# Editing a minibinder against a Burkholderia dolosa inclusion body protein

Target, inclusion body protein from Burkholderia dolosa (possibly one domain): MSDNFRPSIIDVAILVDAPRIKYYYGANHAKDNVNFSDYVGVGNNGDGGSFIYMVTTWRDAQNEGGSELSIYGEVRNKIRWRMRSLSMGGIADAMSRNEPPVAFQAAIRGFVFSGGDAYKEYITTPVKKTETVKSWGFDQNGNLVQQDINDTYWESEVIKPGFGNQNNQRVNITYHTPFNILCNCQDCNDGTHGGGGGGGNGCGGYTYDPFIVTQG

Starting binder: SIKFRVITSDEIDQLYAEDVLRTLEEIAFIFPVENEEELAKKIVKVFKKIMKGRVKDYKLIVEDEDE

A model of the two together, with the target as the first chain:
């Protein structure tokens, strides 16, 4: 491959309503980081909404803002998934339950694809990447400062143009993303949840199924 | 520049809706900036989907301010 080829980056944000998921499903001790067999499936909430919303920088996408985002990638495009809590403060949910607020974060643990390894014909296995990037801001005295921050995402590359069923050129690759909710509770801070190490299971392991990625 | 405000009928709904708007504005840095109007439309669309089933009565206000 030529070093002059610069493929497009397809950025995807997975927004999860972490406070509502925790309060609706409760905390848990999911610990299977290989098969995610004890991760709790997040269905529709009881009031008809969703807990998960997907947005993208990519212009060739369908169902943006829903839980079933479809993107159309070309060979050598790189897909980058980032997860964020939709409401990091959790203040509204804490007030409705008369509880102290906690900080919420959500982080992808992995990807599970329908059909086992079939996806590997079309995309590389998503891998977690961390890059140090420069971020500019102002300190409390109004001075412009630069600092290194970590940008963490999961990346896959499109390696083969998709084949749909026998009648079109696109392949639907369905997947779900096991993820953990991290909260500022004592259990997370002292490692008593089942996840133990660093970026482990946090306050709970959850998964939302199905997600859809299409290939062009 | 384009700014967003939300008005709801309930204090808890107000805090939630404002928190969601803040989150959407923060992730807008990953969106292409070639068209501020298209970015605003994307934010409005996503916000409405998030509010559906969670906040029954709201009004999203889109303002074009000189800043």
């Amino acid at each position: 491959m030529s070093d002059n080829f610069r493929p497009s980056i397809i950025d995807v944000a997975i927004l999860v309503d972490a406070p509502r998921i925790k309060y609706y499903y409760g905390a848990n001790h999911a610990k299977d980081n290989v098969n995610f067999s004890d991760y709790v499936g997040v269905g529709n909430n009881g009031d008809g909404g969703s807990f998960i919303y997907m947005v993208t920088t990519w212009r060739d996408a369908q169902n943006e803002g829903g839980s079933e985002l479809s993107i159309y990638g070309e060979v050598r495009n790189k897909i980058r998934w980032r997860m964020r809590s939709l409401s990091m403060g959790g203040i509204a949910d804490a007030m409705s339950r008369n509880e102290p607020p906690v900080a919420f974060q959500a982080a992808i643990r992995g990807f599970v694809f329908s059909g086992g390894d079939a996806y590997k014909e079309y995309i590389t296995t998503p891998v977690k990447k961390t890059e140090t990037v420069k971020s500019w801001g102002f300190d409390q005295n109004g001075n412009l400062v630069q600092q290194d921050i970590n940008d963490t995402y999961w990346e896959s590359e499109v390696i083969k143009p998709g084949f749909g069923n026998q009648n079109n050129q696109r392949v639907n690759i369905t997947y779900h993303t096991p993820f953990n909710i991290l909260c500022n509770c004592q259990d997370c801070n002292d490692g008593t949840h089942g996840g133990g190490g660093g970026g482990g299971n946090g306050c709970g392991g959850y998964t939302y199924d199905p997600f859809i990625v299409t290939q062009g | 520049s384009i700014k967003f405000r939300v008005i709801t009928s309930d204090e808890i709904d107000q805090l939630y809706a404002e928190d969601v708007l803040r989150t959407l504005e923060e992730i807008a840095f990953i969106f292409p900036v070639e068209n501020e109007e298209e970015l605003a439309k994307k934010i409005v669309k996503v916000f409405k989907k998030i509010m559906k089933g969670r906040v029954k009565d709201y009004k999203l206000i889109v303002e074009d301010e000189d800043e």

All structures and binding outcomes here were computed, not measured.

1. Against the target, the T23I + F31Y candidate was predicted to perform worse than the baseline, the best design so far (here the starting binder). In the binder's first helix, T23 had hydrogen-bonded to the backbone of target L86, and F31 had rested against target V55 and T57. Isoleucine removed a hydroxyl and tyrosine added one, but the candidate's placement was too uncertain to show what either did.

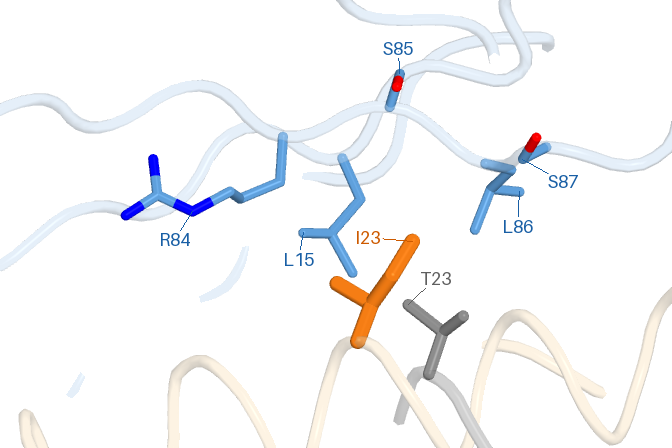
T23I near target R84, S85 and L86, with the old side chain gray, the new one orange and target residues blue. Throughout, dashed lines are the polar contacts of just the one model drawn; some don't hold up in repeat predictions, and the text doesn't count them.

2. For F31M + G53N, predicted binding improved. Where F31 had met target V55 and T57, M31 lay against target D11, A13, T57 and R82, suggesting that a flexible chain fitted this strand surface better than a rigid ring. Loop residue N53 only grazed target G49, while binder V33 gained contact with target T57. Neither edit was tested alone, and both entered the baseline.

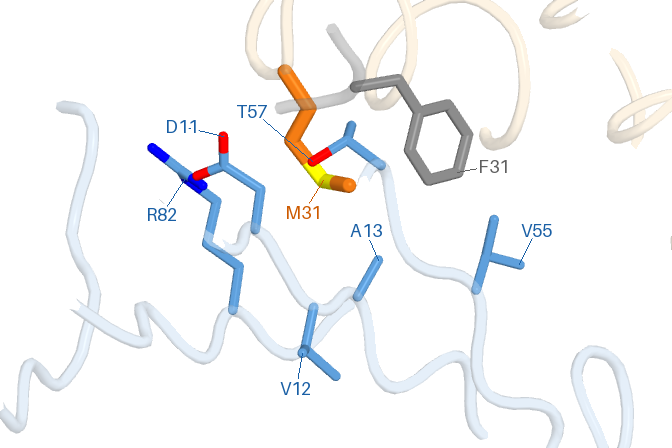
F31M near target D11, A13, T57 and R82, with the old binder laid onto the new pose.

3. In silico, I27V + V46M lowered affinity. Shortening I27 in the first helix kept its contact with target A13 but gave up target L15 and R84. In the second helix, M46 extended beyond target V55 to Y53 and G65. Binder T23 and K49 lost hydrogen bonds to the target backbone, so the longer side chain may have disturbed the fit. The baseline stood.

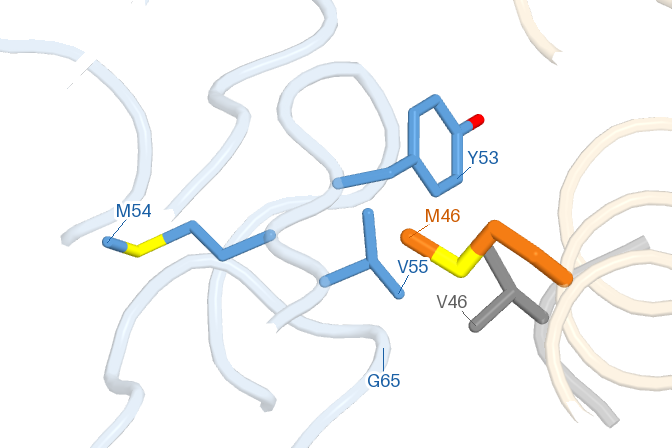
V46M near target Y53, V55 and G65.

4. R22A + I30L + V46F produced looser modelled binding than the baseline. Binder position 22 had no lasting contact before or after. L30 added target D151 to the existing R82 contact, and F46 spread from target V55 onto E64 and G65. However, binder D19 lost target S87 and binder V20 lost target L86. As with methionine, bulk at 46 possibly unsettled contacts further away. The edits were dropped.

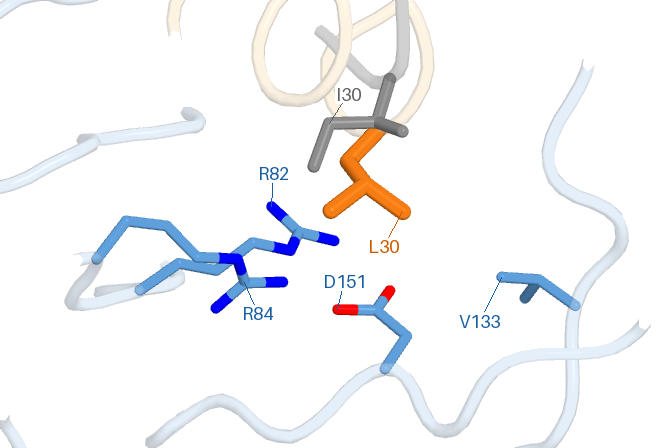
I30L near target R82 and D151.

5. The A28L + I30Q + R54H candidate was predicted to perform worse and was set aside. L28 reached target V55, which alanine had not, and Q30 traded packing on target R82 for a hydrogen bond to target R84. In the binder's loop, H54 still touched target R20 but lacked arginine's salt bridges to target D17 and D93. Losing those charge pairs may have outweighed the relief of repulsion from R20.

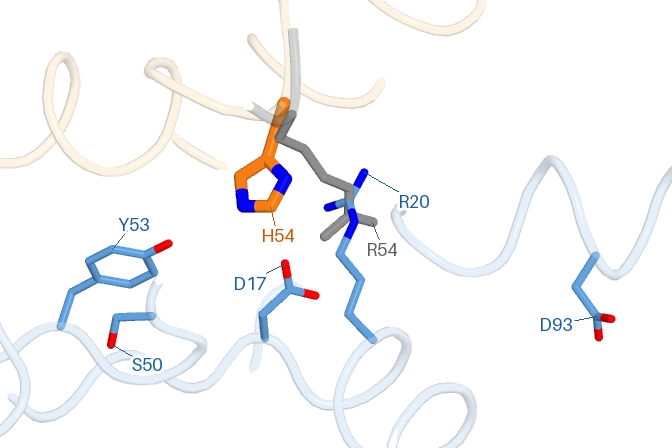
R54H near target D17, R20 and D93.

6. With A28L + I30L, computed binding improved, and both edits were carried forward. L28, like the alanine before it, made no persistent contact. L30 kept target R82, added a backbone hydrogen bond to it and reached target D151. Leucine's different branching plausibly suited that surface, although each edit had also appeared in a losing candidate and neither was isolated.

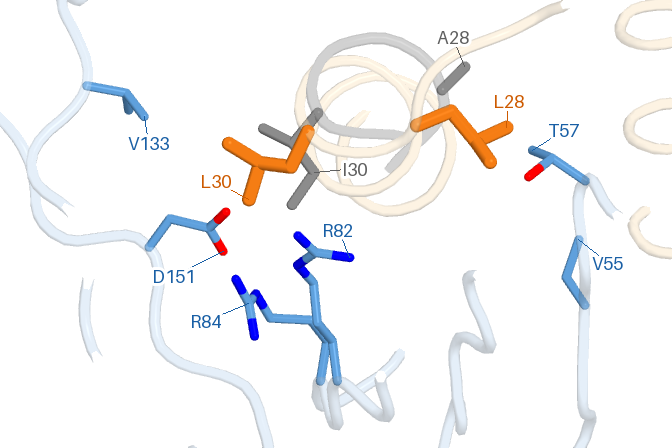
I30L and A28L near target V55, R82 and D151.

7. In silico, I12A + L15E + P32G raised affinity, giving a new baseline. Binder I12 had covered A92, M95 and S96 on a target helix, whereas alanine merely brushed A92. Binder position 15 moved from target M95 to I91, and G32 gave up proline's faint contact with target D11. Binder K45 gained a salt bridge to target E64, while K42 stopped packing against that residue. These contacts did not clearly explain the gain.

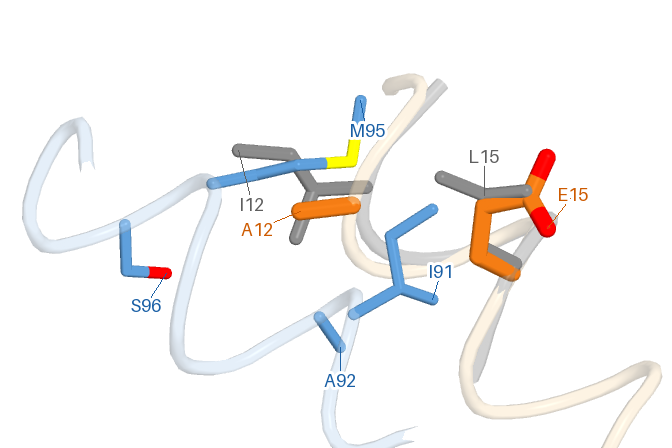
L15E and I12A near target I91, A92, M95 and S96.

8. Y16P + M31P + K42L produced far looser predicted binding and was rejected. P16 lost tyrosine's hydrogen bond to target D17 and its packing on target S87. P31 left methionine's site, only skimming target V133 and D151. L42, in the second helix, could replace neither lysine's salt bridge to target E64 nor its hydrogen bond to the target T56 backbone. The binder shifted, perhaps also because proline, lacking a backbone NH, disrupted the first helix.

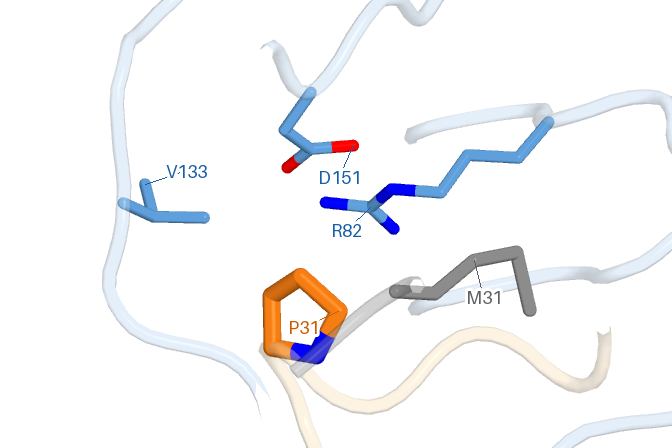
M31P near target R82, V133 and D151, with the old binder laid onto the new pose.

9. The L30M + R54Y candidate performed worse in the prediction, leaving the baseline in place. M30 touched target D151 as leucine had. Y54 kept contact with target R20, reached target F51 and hydrogen-bonded to the target S50 backbone, but surrendered the salt bridge to target D17. Together with the histidine variant, this suggested that position 54 preferred a long, positive side chain to a ring.

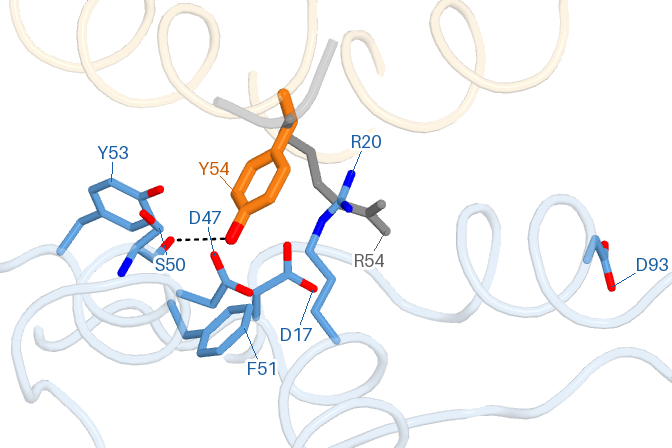
R54Y near target D17, R20, S50 and F51.

10. For E15M + V20F, predicted binding deteriorated sharply, and neither edit was kept. M15 lost glutamate's contact with target I91. F20 still met target L86, as valine had, but binder Y16, one helical turn away, lost its hydrogen bond to target D17 and its contact with target S87. The larger ring may have crowded this part of the interface.

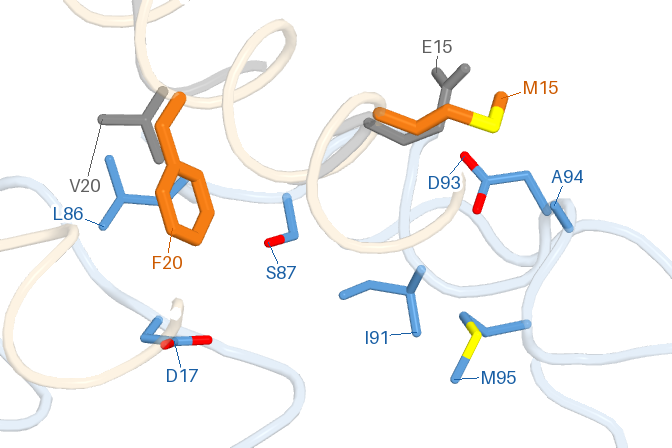
E15M and V20F near target D17, L86, S87 and I91.

11. In silico, A12E + Y16R lowered affinity, so the baseline remained. E12 made fuller contact with target A92 than alanine had. R16 could in principle have paired with target D17, yet it held no stable contact, forfeiting tyrosine's hold on target D17 and S87. Binder D19 and T23 also lost hydrogen bonds. Tyrosine's combination of ring and hydroxyl probably helped to seat this stretch of helix.

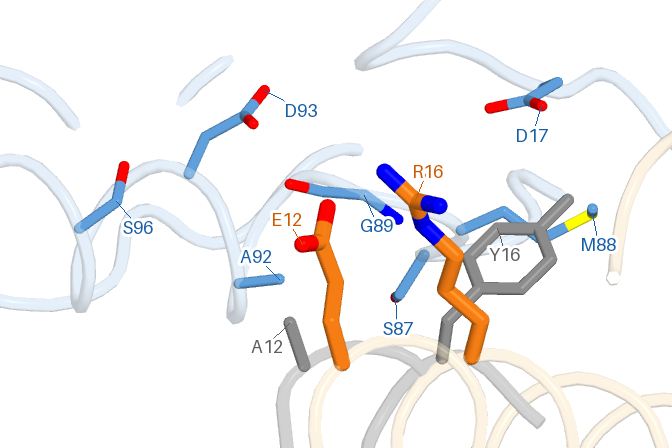
Y16R and A12E near target D17, S87 and A92.

12. V20F + M31K + I50V produced much looser modelled binding and was discarded. The binder shifted, with F20 moving from target L86 to L15 and Y53. K31 abandoned methionine's packing site and lay near target R80, a like charge. In the second helix, the shorter V50 kept target Y53 but lost L86. Crowding, repulsion and lost nonpolar contact could each have contributed.

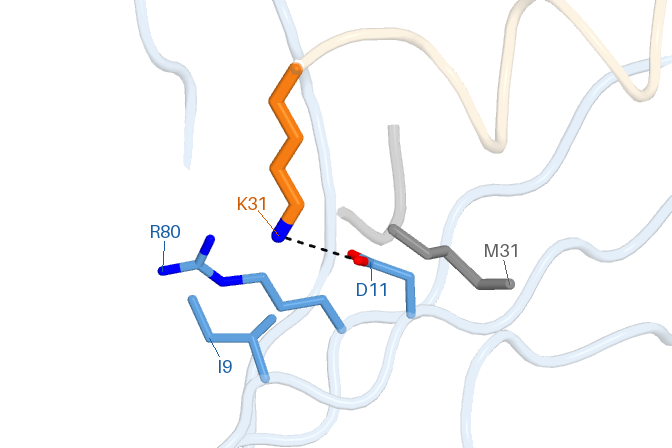
M31K near target D11 and R80, with the old binder laid onto the new pose.

13. The E11P + D19T + K42R candidate was predicted to perform worse than the baseline, which was retained. P11, early in the first helix, lost glutamate's contact with target M95. R42 preserved lysine's bonds to target T56 and E64. T19 still touched target S87 but lacked aspartate's hydrogen bond, and binder T23 lost its bond to target L86. Weaker anchoring to this target loop was a plausible cause.

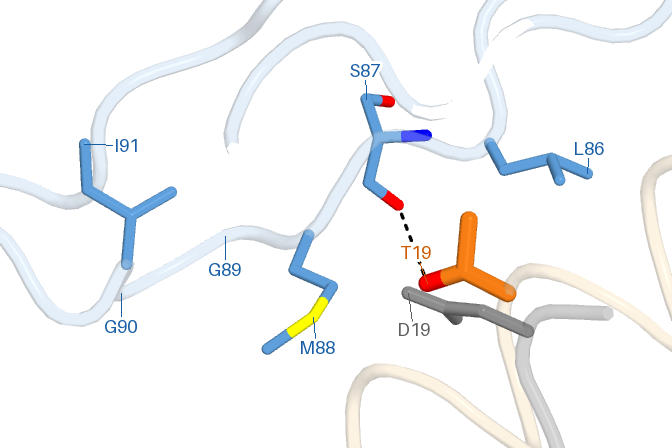
D19T near target L86, S87 and M88.

14. For E11P + T23L, computed binding remained about the same, and the baseline was not replaced. P11 exchanged target M95 for a glancing contact with target A92. L23 could not make threonine's hydrogen bond to the target L86 backbone, but it nestled against target R84 and L86, which perhaps compensated. Binder R54 also lost its salt bridge to target D17, so that pair appeared dispensable here.

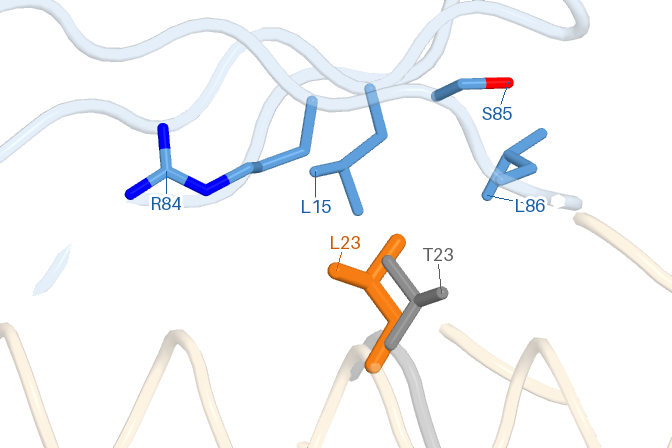
T23L near target R84 and L86.

15. In silico, E15N + L28K + V46I left affinity roughly unchanged and was not adopted. N15 lost target I91, K28 lost leucine's slight touch on target V55, and I46 met target G65 instead of V55. New links, including a salt bridge from binder E26 to target R84, may have offset these losses. Isoleucine, branched like valine, seemed easier to accommodate at 46 than methionine or phenylalanine.

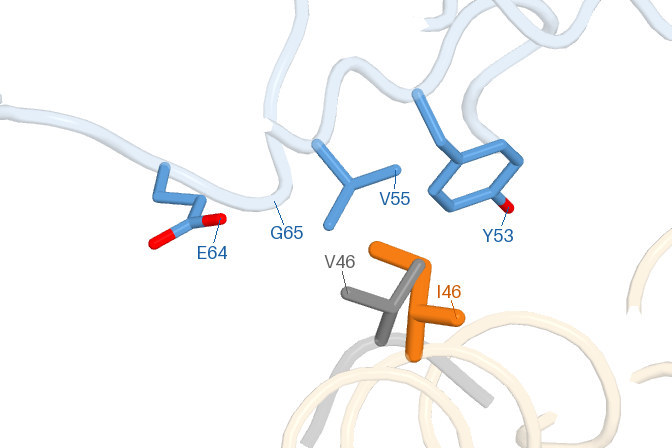
V46I near target V55 and G65.

The best design overall was candidate 7, which carried I12A + L15E + A28L + I30L + M31 in place of F31, together with P32G + G53N. It was predicted to bind far better than the starting binder, with a confidently modelled interface.

Final binder: SIKFRVITSDEADQEYAEDVLRTLEEILFLMGVENEEELAKKIVKVFKKIMKNRVKDYKLIVEDEDE

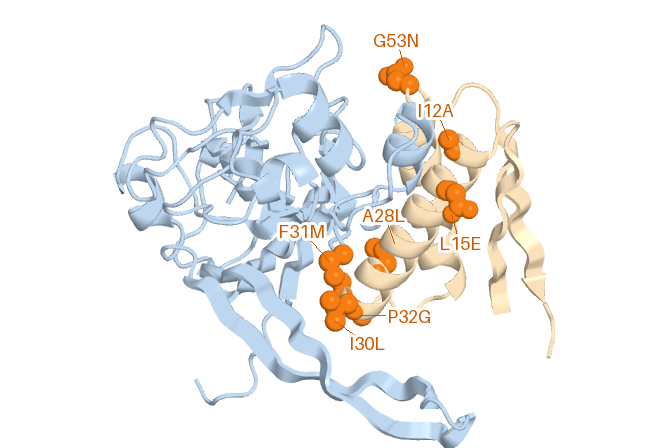
The final complex, with the target pale blue, the binder pale orange and side chains differing from the start as orange spheres.

Because edits always came in groups, the preferences at single positions remained inferences. Along the binder's first helix, the predictions favored Y16 and D19 for hydrogen bonds to target D17 and S87, and a compact V20 against target L86. Position 23 accepted hydrogen-bonding threonine or, in one candidate, nonpolar leucine. I27, L30 and flexible M31 covered the target's strands around A13, R82 and D151.

In the second helix, the predictions favored positive side chains at 42 and 45 beside target E64, K49 reaching that residue's backbone, valine or isoleucine at 46, and I50 against target Y53 and L86. In the loop they favored R54 near target D17. Large nonpolar residues at binder positions 12 and 15 appeared unnecessary. The choices to avoid, on these predictions, were phenylalanine at 20, methionine or phenylalanine at 46, proline or positive charge at 16 or 31, and rings at 54.